The target is the flavodoxin-like domain-containing protein BilS from Clostridium symbiosum: MKYAIVYSSRTGNTRQLAEKAFEVLGEREGGECVYFGEVPAGPLEGATAQRFREAEILYAGFWTDKGNADSGILSLFKELGKTDNMPPEIILFGTAGFGADQAYYDRIIQAAACELPESVKLKASFMCQGKMQQGVLERYRSMLEANPQDGRAKLMVDNYHAALTHPDGTDMAAFQHFLISSVPAAGMGE

The starting design is a 63-residue minibinder: QPEFTKEEIEELEKNPSEGEDILEEFAKKNGVSLSEAIDALERRYKNDPEKFWQFFIILFFPE

The site on BilS combines nonpolar side chains, including Phe98, Met132 and Met156, with charged ones such as Lys66, Asp101, Arg139 and Arg152. The binder meets it with helices 2, 3 and 4 and a terminal loop. All structures and binding outcomes here are computed predictions, not measurements. Each variant mutates the reference, the best binder so far, and is compared with it.

## Variant 1

Would Ser35Tyr + Ile38Trp be a gain or a loss for binding to BilS?

Result: A large predicted loss. On helix 3, Tyr35 still hydrogen-bonds to target Asp150 but gives up serine's backbone hydrogen bond with target Arg152. Trp38 only grazes that arginine, against which isoleucine rested. The two rings may be too bulky here.

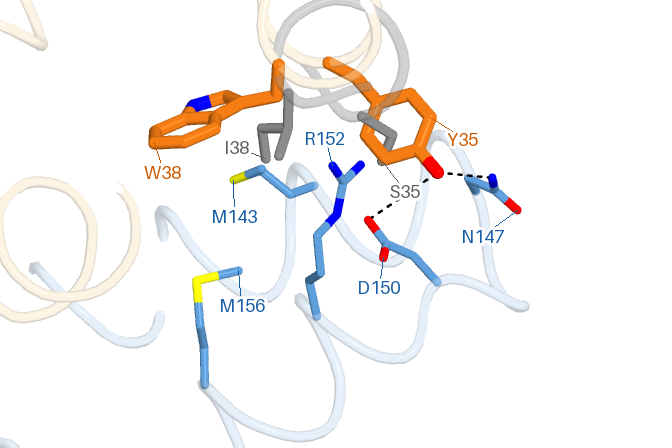
Ser35Tyr + Ile38Trp, with old side chains gray, new ones orange, and target residues including Asp150 and Arg152 blue. Here and below, any dashes link polar atoms that lie close in one sampled model; the text counts only contacts that most of the models share.

## Variant 2

Is Asp39Asn + Trp53Lys a neutral change for binding?

Result: Yes, it is predicted to be about neutral, and the reference stays. Position 39 trades a salt bridge with target Arg152 for a hydrogen bond. On helix 4, Lys53 loses tryptophan's packing against target Phe98 and Leu155, but a salt bridge to target Asp101 may compensate.

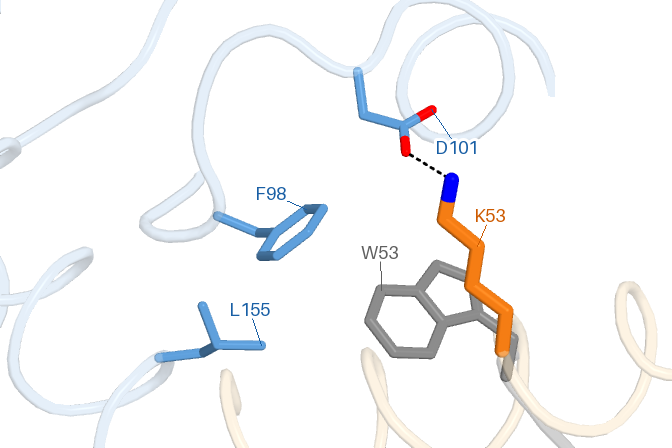
Trp53Lys beside target Phe98, Asp101 and Leu155.

## Variant 3

Is Trp53His + Phe56Gln affinity-enhancing, affinity-reducing or affinity-neutral?

Result: Affinity-reducing, as modelled. His53 keeps contact with target Phe98 and Asp101, but neither new residue reaches target Leu155, and Gln56 also leaves target Met156. Lost nonpolar packing is a likely cost.

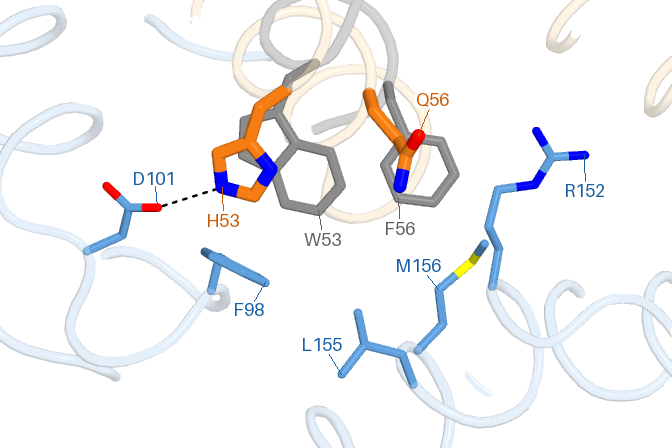
Trp53His + Phe56Gln with target Phe98, Leu155 and Met156.

## Variant 4

With Gln54Tyr + Phe60Met, does the binder hold onto BilS any differently?

Result: Yes, it is predicted to hold on better, and this becomes the reference. Tyr54 keeps glutamine's contact with target Arg107 and adds target Tyr104. Flexible Met60 retains target Met156 and lies against the target's Arg139 and Tyr140 in place of Met143. Either helix 4 mutation could supply the benefit.

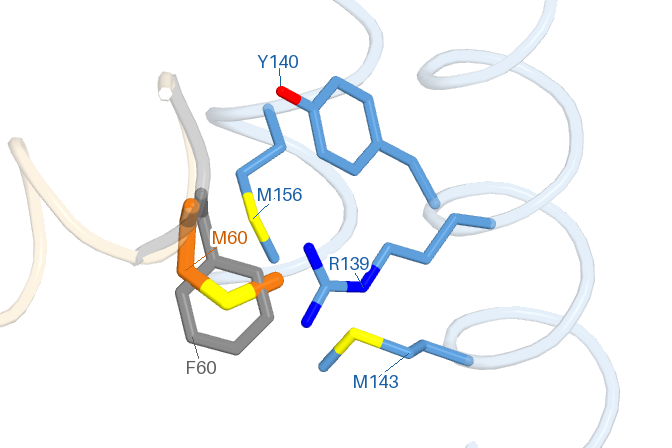
Phe60Met among target Arg139, Tyr140, Met143 and Met156.

## Variant 5

Would Glu24Gln + Trp53Ile be a gain or a loss?

Result: A large loss in predicted binding. Removing the charge at position 24, on helix 2, ends a salt bridge to target Arg139. Ile53 loses the ring's contacts with target Phe98 and Leu155 and, unlike lysine, offers no salt bridge in exchange.

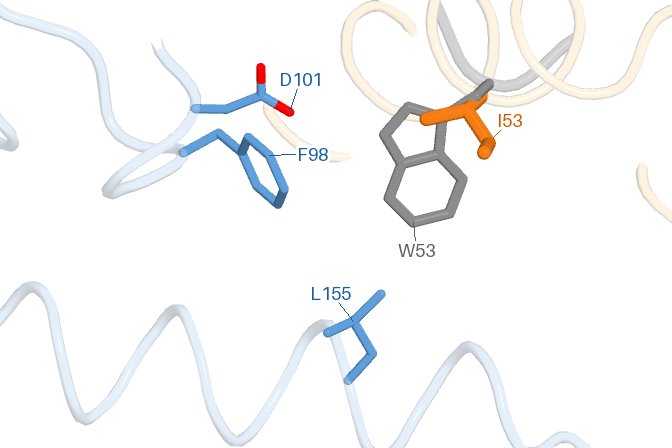
Trp53Ile near target Phe98, Asp101 and Leu155.

## Variant 6

Is Tyr54Ser + Ile58Thr neutral as far as binding goes?

Result: No, it is predicted to be detrimental. Ser54 hydrogen-bonds to target Arg107 but no longer packs against target Tyr104. Thr58 merely brushes target Lys66 and Gly67, where isoleucine sat closely. Small polar groups seem to cover this surface poorly.

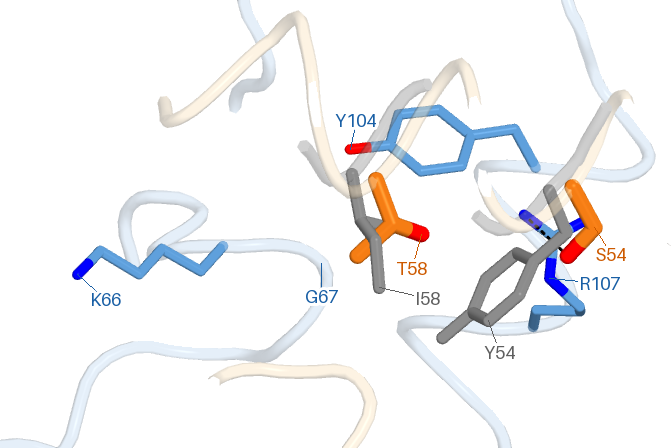
Tyr54Ser + Ile58Thr with target Lys66, Gly67, Tyr104 and Arg107.

## Variant 7

How would you categorise Glu24Trp + Met60Val: affinity-enhancing, affinity-reducing or affinity-neutral?

Result: Affinity-reducing, by prediction. Trp24 touches target Arg139 but cannot pair with its charge. Val60 keeps the backbone hydrogen bond to target Tyr140, yet the shorter side chain loses methionine's packing against both target residues.

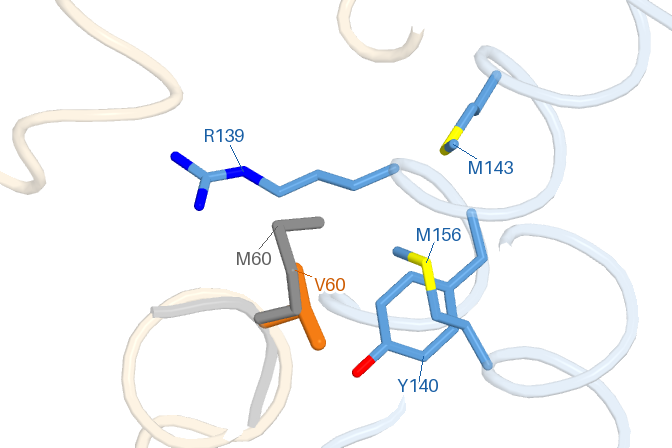
Met60Val among target Arg139, Tyr140 and Met156.

## Variant 8

If we swap in Leu34Ile + Tyr54Gln, does the binder's hold change?

Result: Yes, its predicted hold weakens. Ile34 keeps target Met143 but leaves target Arg139. Gln54 touches target Arg107 without Tyr104, which again suggests that a ring helps at this position.

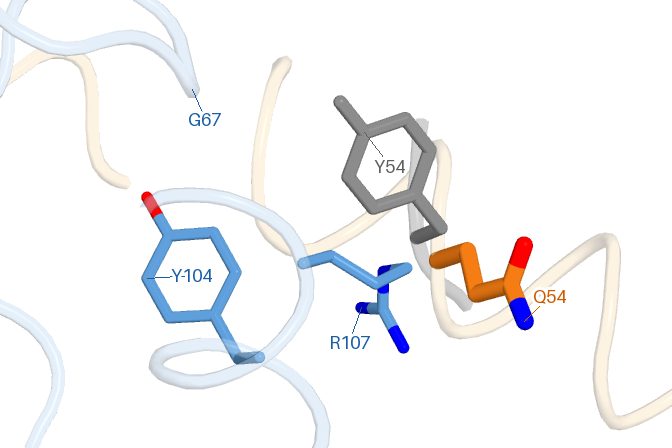
Tyr54Gln beside target Gly67, Tyr104 and Arg107.

## Variant 9

Is Ile57Lys + Phe61Trp a gain or a loss for binding?

Result: A large computed loss. Lys57 exchanges packing against target Tyr104 for a salt bridge to target Asp101. In the loop, Trp61 keeps most of phenylalanine's partners and hydrogen-bonds to target Tyr140. These contacts do not explain so large a drop, though the bigger ring may fit poorly.

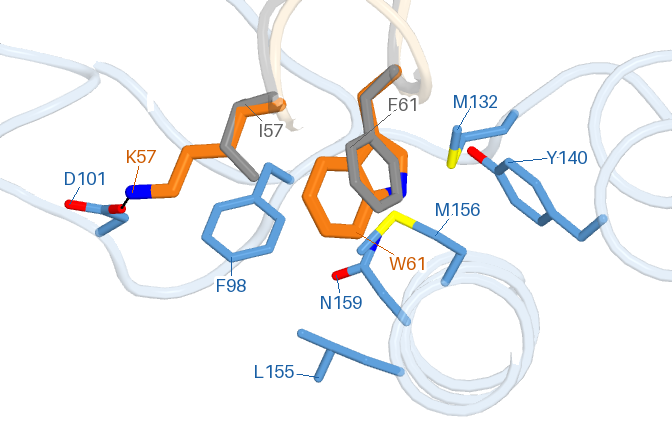
Ile57Lys + Phe61Trp with target Phe98, Asp101, Met132 and Tyr140.

## Variant 10

Is Met60Ala + Phe61Ile a neutral change?

Result: No, it is detrimental to modelled binding. Ala60 loses contact with target Arg139, while Ile61 gains target Gly97 but leaves target Tyr140 and Asn159. The smaller side chains probably underfill this largely nonpolar region.

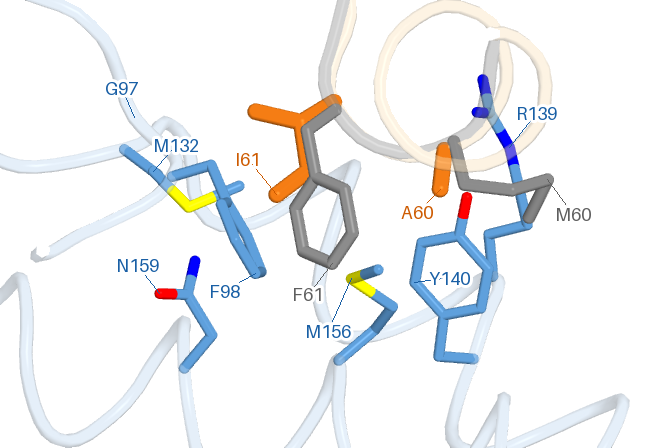
Met60Ala + Phe61Ile among target Phe98, Tyr140, Met156 and Asn159.

## Variant 11

Does Ile58Val + Leu59Ile enhance affinity, reduce it or leave it alone?

Result: It enhances predicted affinity, and both mutations join the reference. Val58 rests on target Lys66 and Gly67 as isoleucine did. Leu59 only skimmed target Arg139, and Ile59 has no lasting partner. Direct contacts leave the gain unexplained; helix 4 may settle differently.

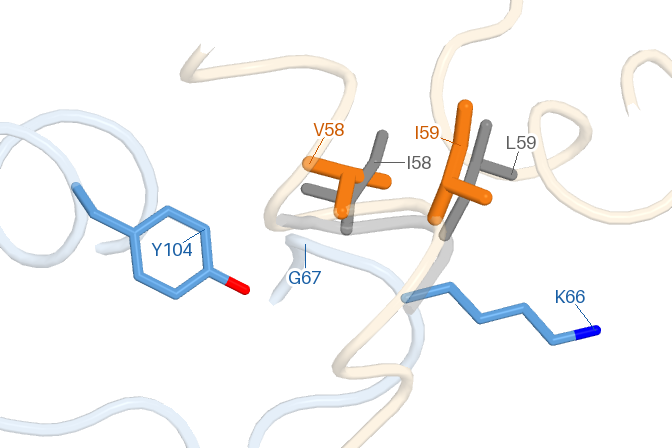
Ile58Val + Leu59Ile with target Lys66, Gly67 and Tyr104.

## Variant 12

Does the binder hold on any differently with Leu34Ile + Val58Gln?

Result: Yes, its computed hold is far weaker. Position 34 still touches target Met143. Gln58 adds a hydrogen bond to the backbone of target Lys66, but the binder's Trp53 and Tyr54 lose target Phe98 and Tyr104, respectively. A longer polar side chain may unsettle its neighbours.

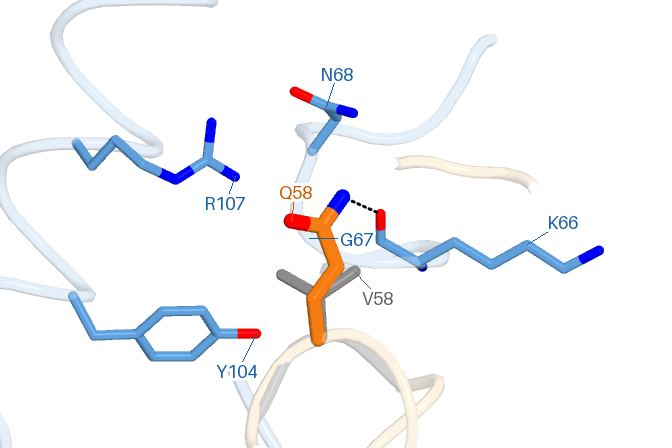
Val58Gln near target Lys66, Gly67 and Tyr104.

## Variant 13

Would Phe56Gln + Pro62Leu bring a gain or a loss?

Result: A large predicted loss. Gln56 hydrogen-bonds to target Arg152 but again abandons target Met156. Leu62 touches target Lys66 without the backbone hydrogen bond that proline made, perhaps because proline's rigidity helps position the loop.

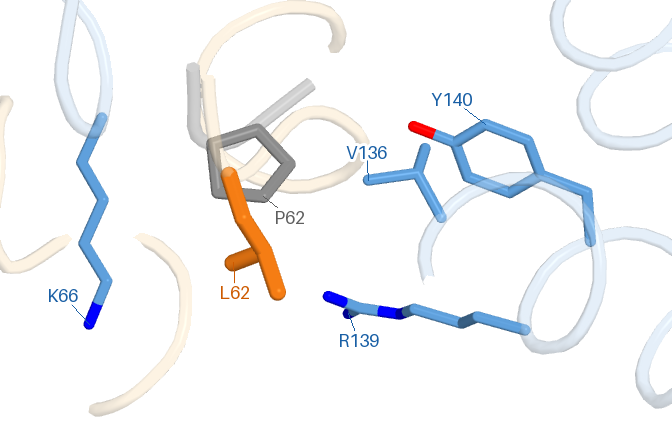
Pro62Leu with target Lys66, Val136 and Tyr140.

## Variant 14

Is Ile57Lys + Glu63Gln neutral for binding?

Result: Yes, roughly neutral in the prediction, so the reference stands. Lys57 keeps the packing against target Phe98 and Tyr104 and adds a salt bridge to target Asp101. Gln63 shifts from the target's Met132 and Gln133 to its Arg10 and Trp63, preserving the backbone hydrogen bond with target Gly97.

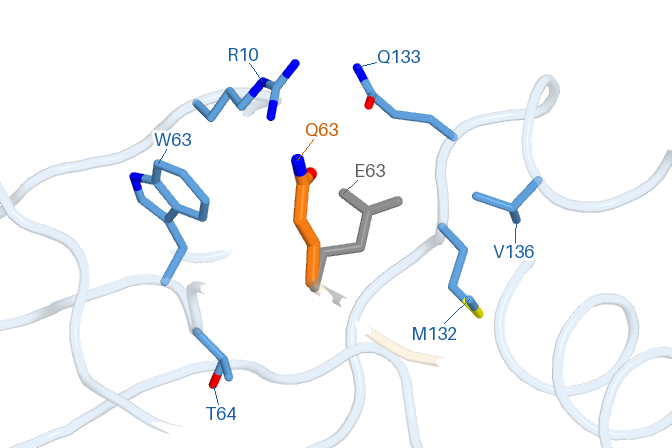
Glu63Gln near target Arg10, Trp63, Met132 and Gln133.

## Variant 15

Is Ser17Asp + Tyr54Phe affinity-enhancing, affinity-reducing or affinity-neutral?

Result: Slightly affinity-reducing, as computed. On helix 2, Asp17 makes firmer contact with target Lys66 than serine did. Phe54 lacks the hydroxyl but keeps target Tyr104 and Arg107. The contacts give no clear reason for the dip.

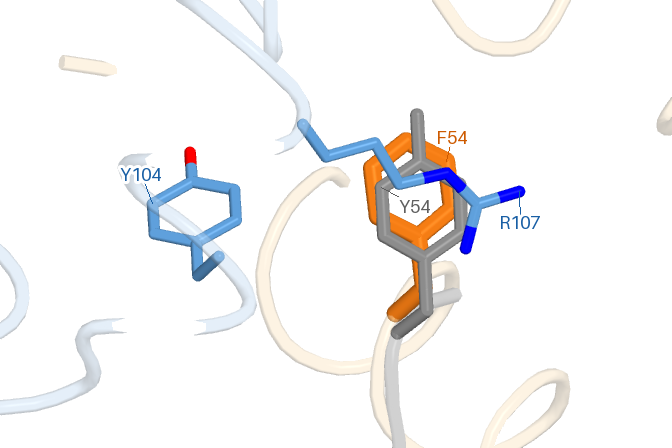
Tyr54Phe beside target Tyr104 and Arg107.

## Variant 16

If we swap in Ile38Leu + Ile57Lys, does the binder grip BilS differently?

Result: Yes, it is predicted to grip slightly better, and this becomes the reference. Leu38 stays against target Arg152 and adds a backbone hydrogen bond to it. Lysine's hydrocarbon stem preserves isoleucine's contacts with target Phe98 and Tyr104, while its charged tip pairs with target Asp101. The binder's Trp53 loses its former partners, which may limit the gain.

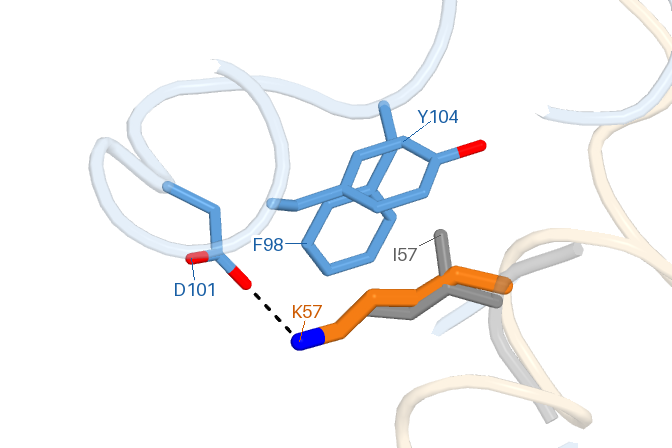
Ile57Lys with target Phe98, Asp101 and Tyr104.

## Variant 17

Would Tyr54Trp + Pro62His be a gain or a loss?

Result: A loss in predicted binding. Both positions keep their contacts, with Trp54 also reaching target Gly67 and His62 leaning on target Lys66. However, the binder's Val58 loses that glycine, and its Glu63 loses a salt bridge to target Arg10. The extra bulk may displace them.

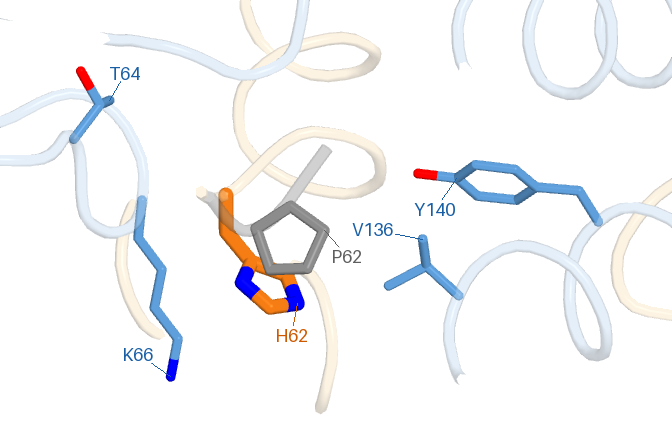
Pro62His near target Thr64, Lys66, Val136 and Tyr140.

## Variant 18

Is Ser17Asn + Glu63Tyr a neutral change for binding?

Result: Yes, about neutral as modelled, and the reference is unchanged. Asn17 rests against target Lys66, which serine hardly reached. Tyr63 replaces the salt bridge to target Arg10 with packing and keeps the backbone bond to target Gly97, which may explain the tolerance.

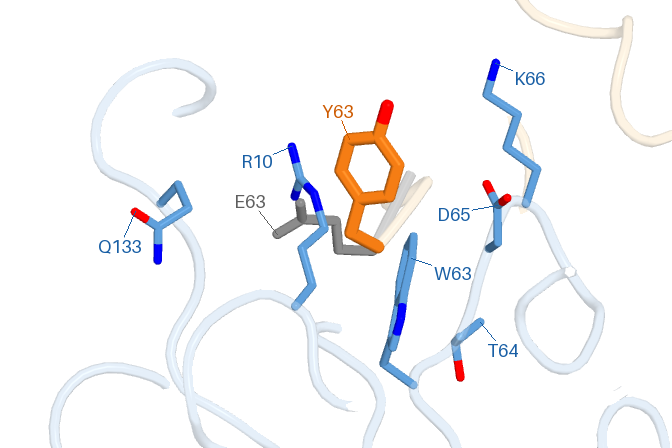
Glu63Tyr beside target Arg10, Trp63 and Gln133.

## The best design

The top-ranked variant carries Ile38Leu + Gln54Tyr + Ile57Lys + Ile58Val + Leu59Ile + Phe60Met and is predicted to bind far better than the start.

Its sequence is: QPEFTKEEIEELEKNPSEGEDILEEFAKKNGVSLSEALDALERRYKNDPEKFWYFFKVIMFPE

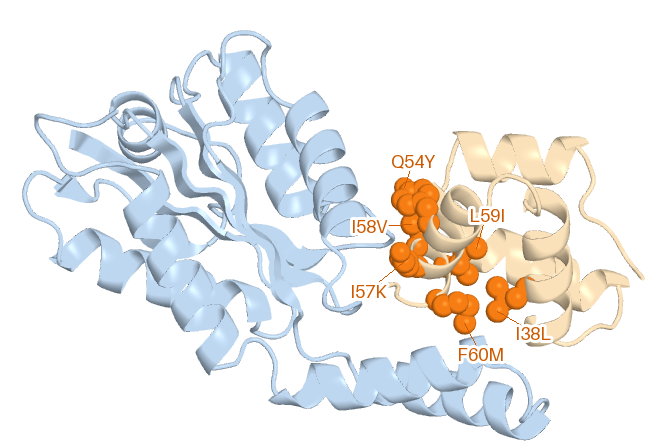
The whole complex, with BilS pale blue, the binder pale orange and side chains that differ from the start as orange spheres.

## What BilS wants from a binder

Because the mutations come in pairs, preferences at single positions are inferences. Helix 4 and the terminal loop carry much of the interface. There the predictions favor Phe56, Met60 and Phe61 around target Met156, tyrosine at 54 against target Tyr104 and Arg107, and compact, nonpolar Val58, paired with Ile59, beside target Lys66 and Gly67. Position 57 accepts isoleucine or lysine, and proline fares best at 62. Position 63 tolerates varied side chains while its backbone bonds to target Gly97.

On helix 3, the predictions favor modestly sized Ser35 and Leu38 beside target Arg152. The best design also keeps acidic residues facing the target's Arg139 and Arg152, although Asp39 appears replaceable by asparagine.

The predictions disfavor large rings at 35 and 38 together, polar residues at 56 or 58, short side chains at 60, and tryptophan or isoleucine at 61. Variants that remove the charge at 24 also fare worse. An added hydrogen bond is no assurance of better predicted binding, especially when nearby packing is lost.